Substitutions in a minibinder against a bacterial nucleotidyltransferase domain-containing protein

Target: MDKQQAINLVRRYADVIRGQFPVRKVVLFGSYAHDTAHEYSDIDVAVLVEHIEGDLLDLEATLFRLGRGVDYRIEPVLREEGHDPSGLTAEILRTGHVVYSAV

Starting binder: MEKKKQLATAEIMKSLLKEIDEEKFKEFLKYFENFAKEYPELVKRIRKAAGLDLDTIRKSFRGARRFVKVLENYLLN

Structure prediction before any mutation:
């Protein structure tokens, strides 16, 4: 699977999750974003919301379950856009491919 | 605090799983088993969020990587 195919899958994933989450951005990152992916690589997806409301792990479990309905390789992480003490979200945005962005 | 210690272990486990390597995977398992003994409730929550059982983490490179990804993201929030 090439990068454009991964982008298309992530776009479909974004459409699925938008009905259930207040999504700000959906970002393809990891090996597909860096063009180092191979046949068995995961599709790493960051789901950015303005605020995480509820339990992070429960919400990520829901995101993971929805991803399996699109493609089994999708591995989501949930990030809060305004709270990034580790700098991980900033790095994902700098190096990743934004597939969906709400205004 | 405990979160810094947990994150340090998660980063070690992540580095051991960067490439498919059987010797590094064996070393990952040593860290994972100690982590699971020390933090059983956290491991339970992370594997449930990741959709994994323990056997999958222990036997599969992809399962182990998924566990560590979910753990690290949780600890970095």
């Amino acid at each position: 699977m090439d990068k454009q195919q991964a982008i298309n899958l992530v776009r479909r994933y974004a459409d699925v999750i938008r009905g259930q989450f207040p999504v700000r951005k959906v970002v393809l990152f990891g090996s597909y974003a860096h063009d180092t992916a191979h046949e068995y690589s995961d599709i790493d997806v960051a789901v950015l919301v303005e605020h995480i409301e509820g339990d992070l792990l429960d919400l990520e479990a829901t995101l993971f379950r929805l991803g399996r309905g699109v493609d089994y390789r999708i591995e989501p992480v949930l990030r809060e856009e305004g709270h990034d003490p580790s700098g991980l979200t900033a790095e994902i945005l700098r190096t990743g491919h934004v597939v969906y962005s709400a205004v | 605090m405990e979160k810094k210690k947990q994150l340090a272990t998660a980063e070690i486990m992540k580095s051991l799983l960067k490439e498919i390597d059987e010797e590094k995977f064996k070393e990952f398992l040593k860290y994972f088993e100690n982590f699971a003994k020390e933090y059983p409730e956290l491991v339970k929550r992370i594997r449930k969020a990741a959709g994994l059982d323990l056997d999958t983490i222990r036997k599969s490179f992809r399962g182990a990587r998924r566990f560590v990804k979910v753990l690290e993201n949780y600890l970095l929030n």

The target site combines hydrophobic residues (L56, L57, F64, V77) with acidic ones (D42, D44, D55, E60, E75). The binder meets it with helices 3 and 5 and its C-terminal residue. All structures and binding changes here are computed, and none is confirmed by measurement. Each round is compared with the working design, the best so far, which changes only when a variant improves on it.

Q: Does predicted binding survive R45Y intact?

A: No, it weakens. Binder R45, in helix 3, forms a salt bridge with target D55 and lies against L57. The variant has no reliable pose, but tyrosine lacks the charge for that bridge, a likely cost.

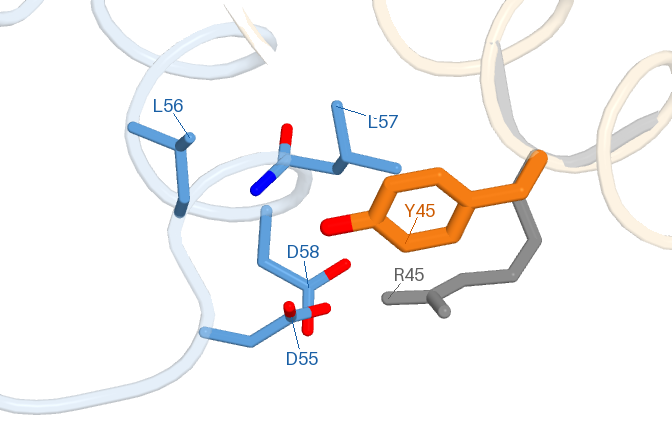
R45Y overlaid on the earlier pose near target D55 and L57, with the old side chain gray, the new orange and target residues blue. Throughout, dashed lines are the polar contacts of just the one model drawn; the text goes by what most predictions agree on, which may be fewer bonds.

Q: Is the R62K+K69L+N73I variant predicted to bind more tightly?

A: No, more weakly. In binder helix 5, R62 pairs with target D42, K69 with D42, D44 and E75, and N73 hydrogen-bonds to E60 and R79. Leucine and isoleucine cannot make such polar bonds, but with an uncertain pose and simultaneous changes, no single substitution can be blamed.

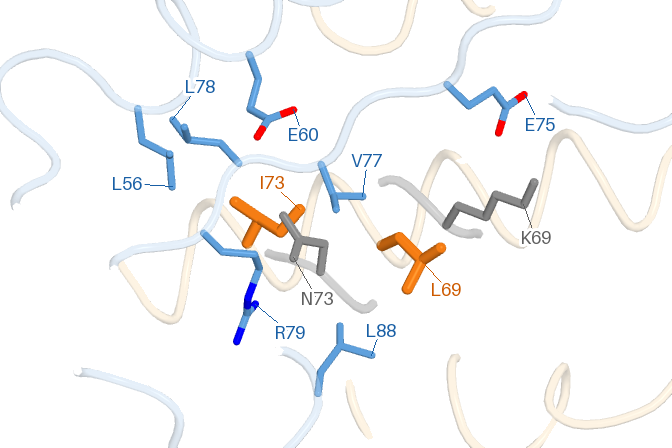
K69L and N73I with target E60, E75, V77 and R79.

Q: Is N77Q likely to hurt the interaction?

A: No, it should help, and it enters the working design. At the binder's C-terminus, both amides rest on target L56 and make a backbone hydrogen bond with H83. These unchanged contacts leave the gain unexplained.

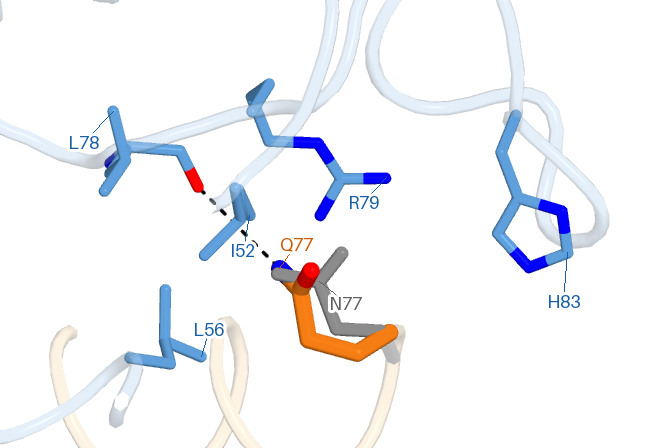
N77Q with target L56 and H83.

Q: What would you anticipate from Q77D?

A: A predicted decline. Binder D77 still touches target L56, but the bond with H83 disappears. A short, charged side chain may settle less comfortably beside leucine than either neutral amide, shifting the backbone.

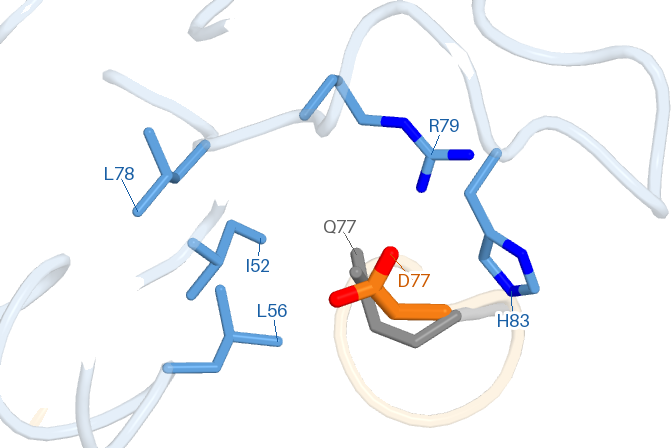
Q77D with target L56 and H83.

Q: Is the R65K variant a weaker or stronger partner?

A: Stronger, in the model, so K65 is kept. In the working design, R65 of helix 5 pairs with target D42. Lysine makes no lasting contact, while binder L76 gains a backbone hydrogen bond with target S86. The helix may seat better without this particular bridge.

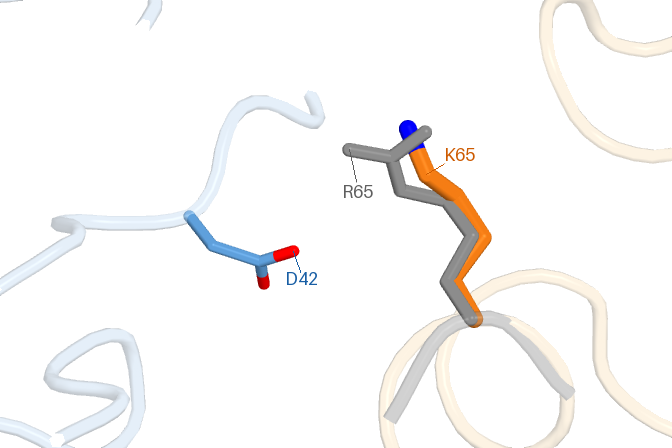
R65K with target D42.

Q: Does modelled binding hold up after R62K alone?

A: No, it weakens greatly. Lysine keeps the bridge to target D42 but loses arginine's hydrogen bond to the Y40 backbone, and binder V70 leaves target F64. Arginine's broad guanidinium group may hold helix 5 in place better than a single amine.

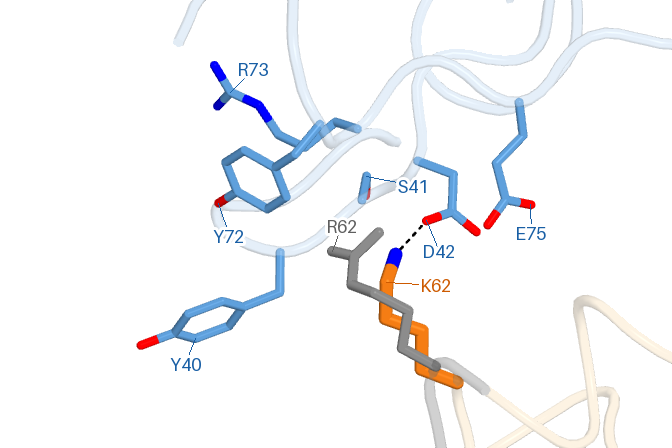
R62K with target Y40 and D42.

Q: Is V70R expected to tighten binding?

A: No, predicted binding is far weaker. Binder V70, in helix 5, sits against target F64. Arginine instead lies along E60 and pairs with E75, which binder K69 gives up. In this setting, a hydrophobic contact is lost while a salt bridge merely changes hands, possibly a poor trade.

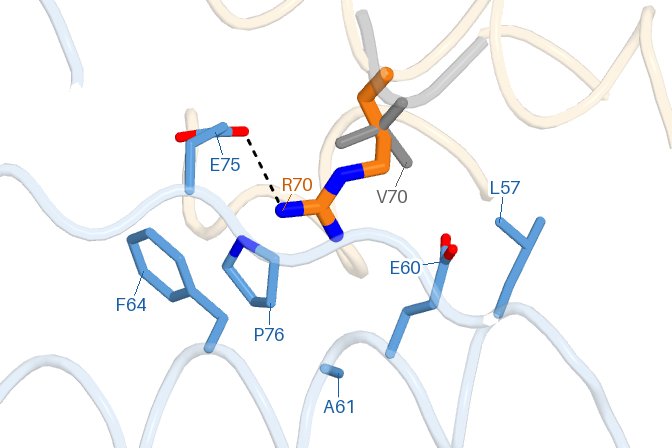
V70R with target E60, F64 and E75.

Q: Is E19D+V70R+Y74L likely to harm binding?

A: No, it should help, and all three are carried forward. Binder R70 again takes target E75 from K69, so that exchange alone cannot explain the previous decline. In helix 5, Y74 touches target L57, whereas L74 meets L56. Loop position 19 has no stable target contact either way. The smaller leucine might let the helix accommodate R70, though its role is not separated from E19D.

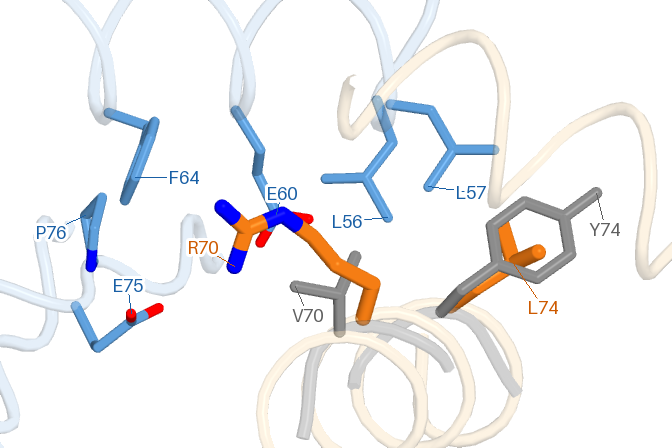
V70R and Y74L with target L56, L57, F64 and E75.

Q: What outcome would you expect from K4E?

A: Essentially no predicted change, so K4 stays. Neither residue at this position in binder helix 1 engages the target, which probably makes the charge reversal harmless.

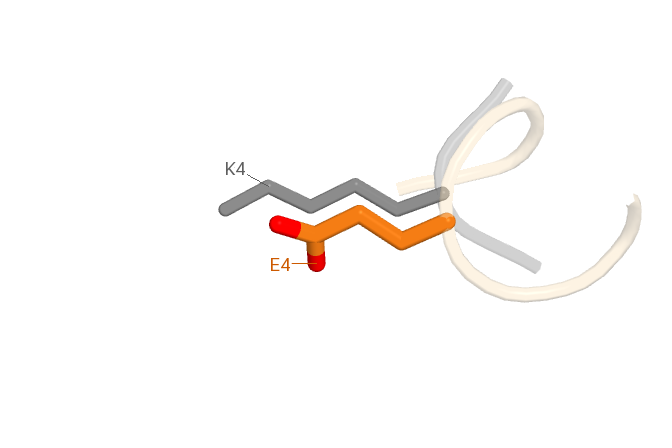
K4E, with no target residue near enough to draw.

Q: Does I20R+N34Q+L54Y make a weaker or stronger partner?

A: Neither, by prediction, and the set is dropped. In a binder loop, R20 reaches target Y40, a contact isoleucine lacks. Positions 34 (helix 2) and 54 (helix 4) remain out of steady contact. An added contact need not bring a net gain.

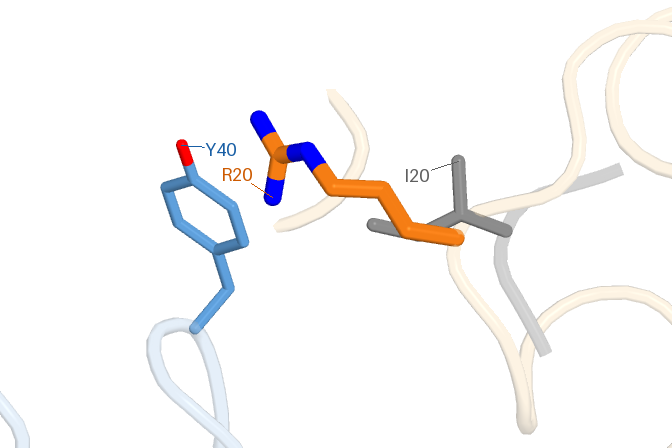
I20R with target Y40.

Q: Does computed binding survive K30E intact?

A: Yes, it is about the same, and K30 stays. This position in binder helix 2 has no regular target partner with either charge.

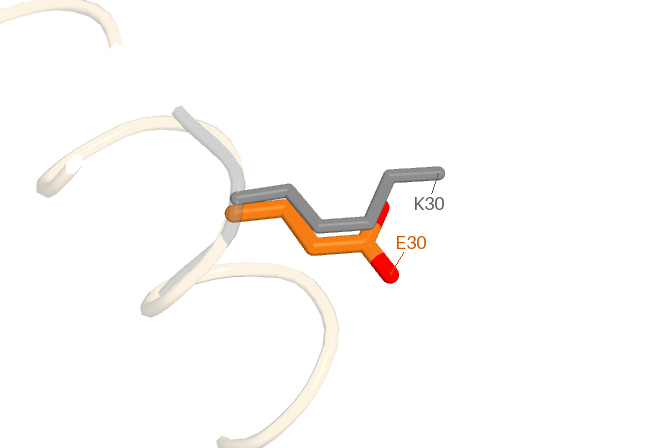
K30E, with no target residue near enough to draw.

Q: Does the R45K variant bind more tightly in the model?

A: No, binding is weaker. Binder K45 retains both the bridge to target D55 and the contact with L57, so the contacts do not account for the loss. Arginine's longer reach and flat end may serve these partners better.

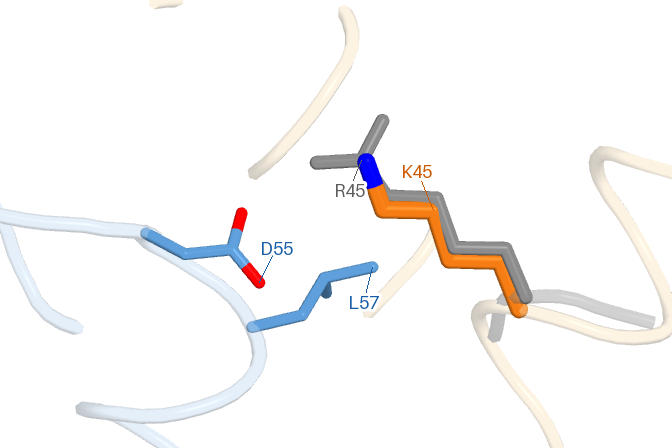
R45K with target D55 and L57.

Q: Is F61Y likely to hurt the interaction?

A: No, the prediction stays about level, and F61 remains. Although it belongs to binder helix 5, neither ring consistently touches the target, so the added hydroxyl apparently has little to offer.

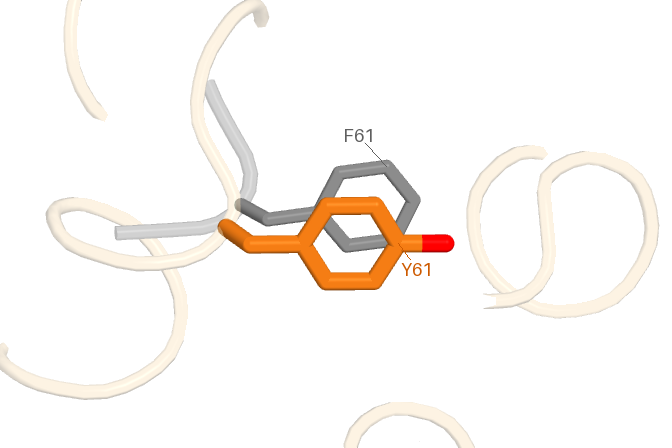
F61Y, with no target residue near enough to draw.

Q: What would you anticipate from A50Q+L54Y+R62K?

A: A predicted decline. In binder helix 3, Q50 adds a hydrogen bond to the target L57 backbone, and R70 gains one to that of P76, but binder I46 loses L57. Y54 has no steady partner. R62K is the suspect, given its result alone. Yet here arginine and lysine both simply pair with target D42, so the earlier Y40 bond cannot be the whole explanation.

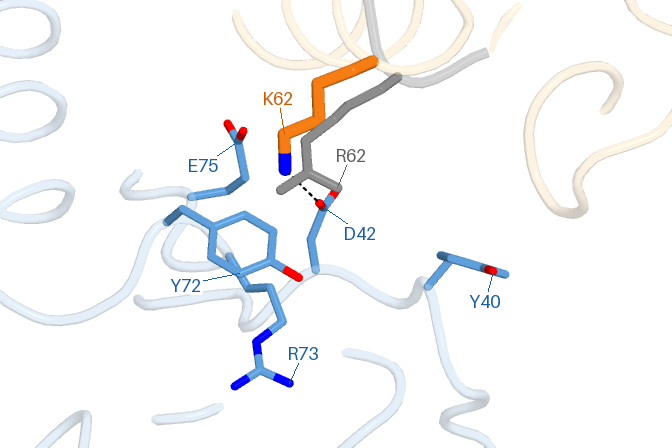
R62K with target Y40, D42 and E75.

Q: Is the F25M+K44N+A50Q variant a weaker or stronger partner?

A: Neither, in the model, so it is set aside. Binder Q50 and R70 again bond to the target backbone at L57 and P76, without net benefit. Positions 25 (helix 2) and 44 (helix 3) make no persistent target contact before or after. A50Q is tolerated here, adding to the suspicion of R62K in the previous round.

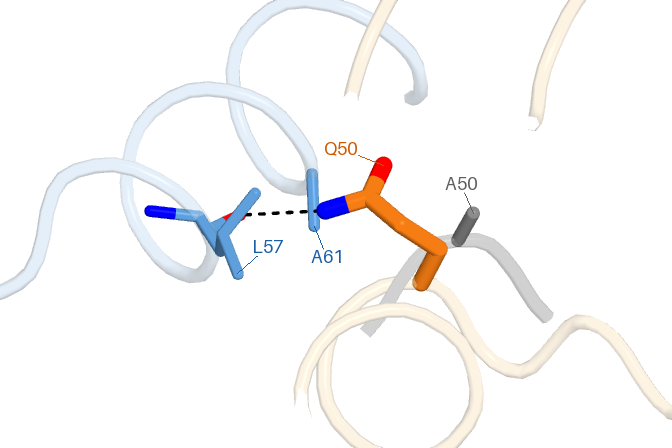
A50Q with target L57 and A61.

Q: Does predicted binding survive A49L intact?

A: No, it weakens sharply. Binder A49, in helix 3, fits against target L57. The variant cannot be placed with confidence, but leucine is probably too bulky for a spot filled by a methyl group.

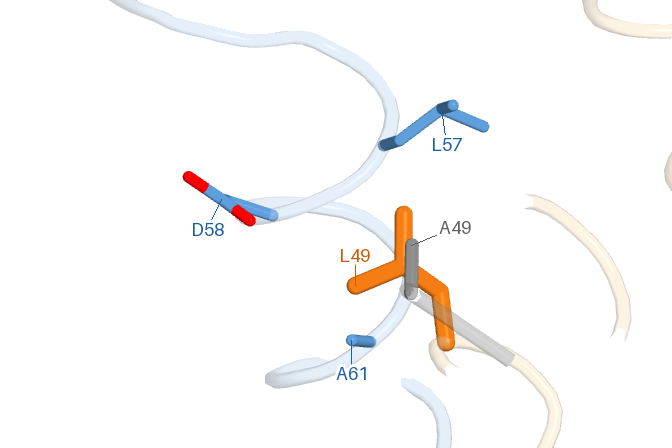
A49L with target L57, D58 and A61.

Q: Is the R45W variant predicted to bind more tightly?

A: No, far more weakly, and its pose is uncertain. Tryptophan is large and uncharged, so it cannot replace binder R45's bridge to target D55. Together with the tyrosine and lysine results, this suggests that both arginine's charge and its shape matter.

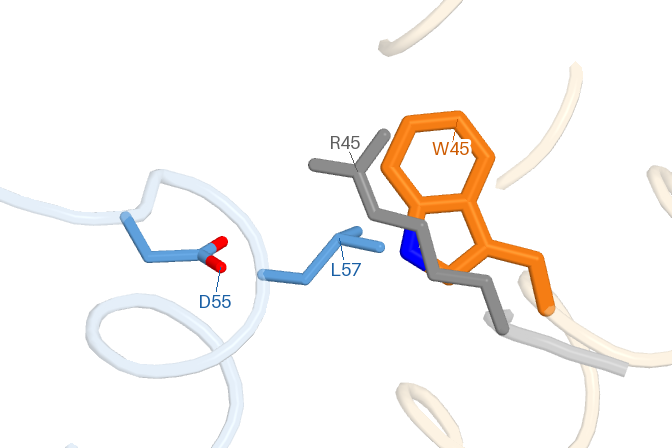
R45W with target D55 and L57.

Q: Is R66M likely to hurt the interaction?

A: Yes, a large loss is predicted. Binder R66, in helix 5, lies against target F64 and pairs with E75. Methionine keeps only the F64 contact. Binder R70 gains a bridge to target E60, but I46 loses L57 and Q77 loses H83, suggesting that R66's charge helps position the whole binder.

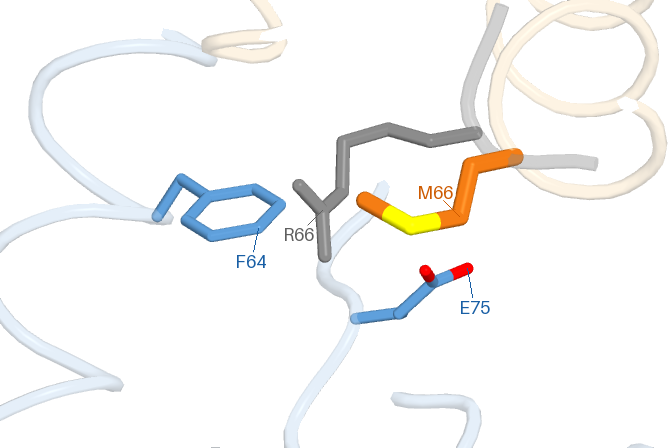
R66M with target F64 and E75.

The best design overall carries E19D+R65K+V70R+Y74L+N77Q. It is predicted to bind far better than the starting binder, with a confidently modelled interface.

Final binder: MEKKKQLATAEIMKSLLKDIDEEKFKEFLKYFENFAKEYPELVKRIRKAAGLDLDTIRKSFRGAKRFVKRLENLLLQ

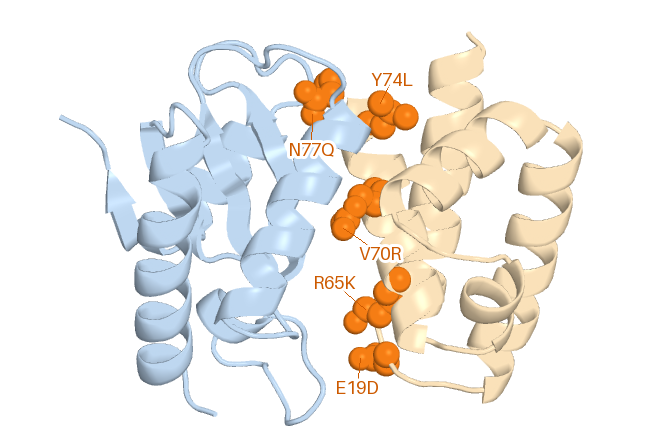
The final complex, with the target pale blue, the binder pale orange and side chains that differ from the start as orange spheres.

The predictions favor a binder that matches the target's acids with well-placed positive charges while fitting closely around its leucines. Arginine is preferred at binder position 45 (against target D55 and L57), 62 (D42) and 66 (F64 and E75). Binder K69 serves target D42 and D44, and N73 bonds to E60, R79 and the L78 backbone, although neither is tested alone. Binder R70 pairs with target E75, but is favored only alongside E19D+Y74L.

Around target L57, the modelled fit uses hydrophobic I46 and a small A49. Binder L74 and neutral Q77 cover target L56, while L76 and Q77 make backbone hydrogen bonds with R79, S86 and H83.

The predictions argue against aromatics at binder position 45, lysine at 45 or 62, bulk at 49, loss of charge at 66 and aspartate at 77. Lysine is preferred at 65 even though it gives up a salt bridge, and the isolated substitutions away from the interface, at 4, 30 and 61, make little predicted difference.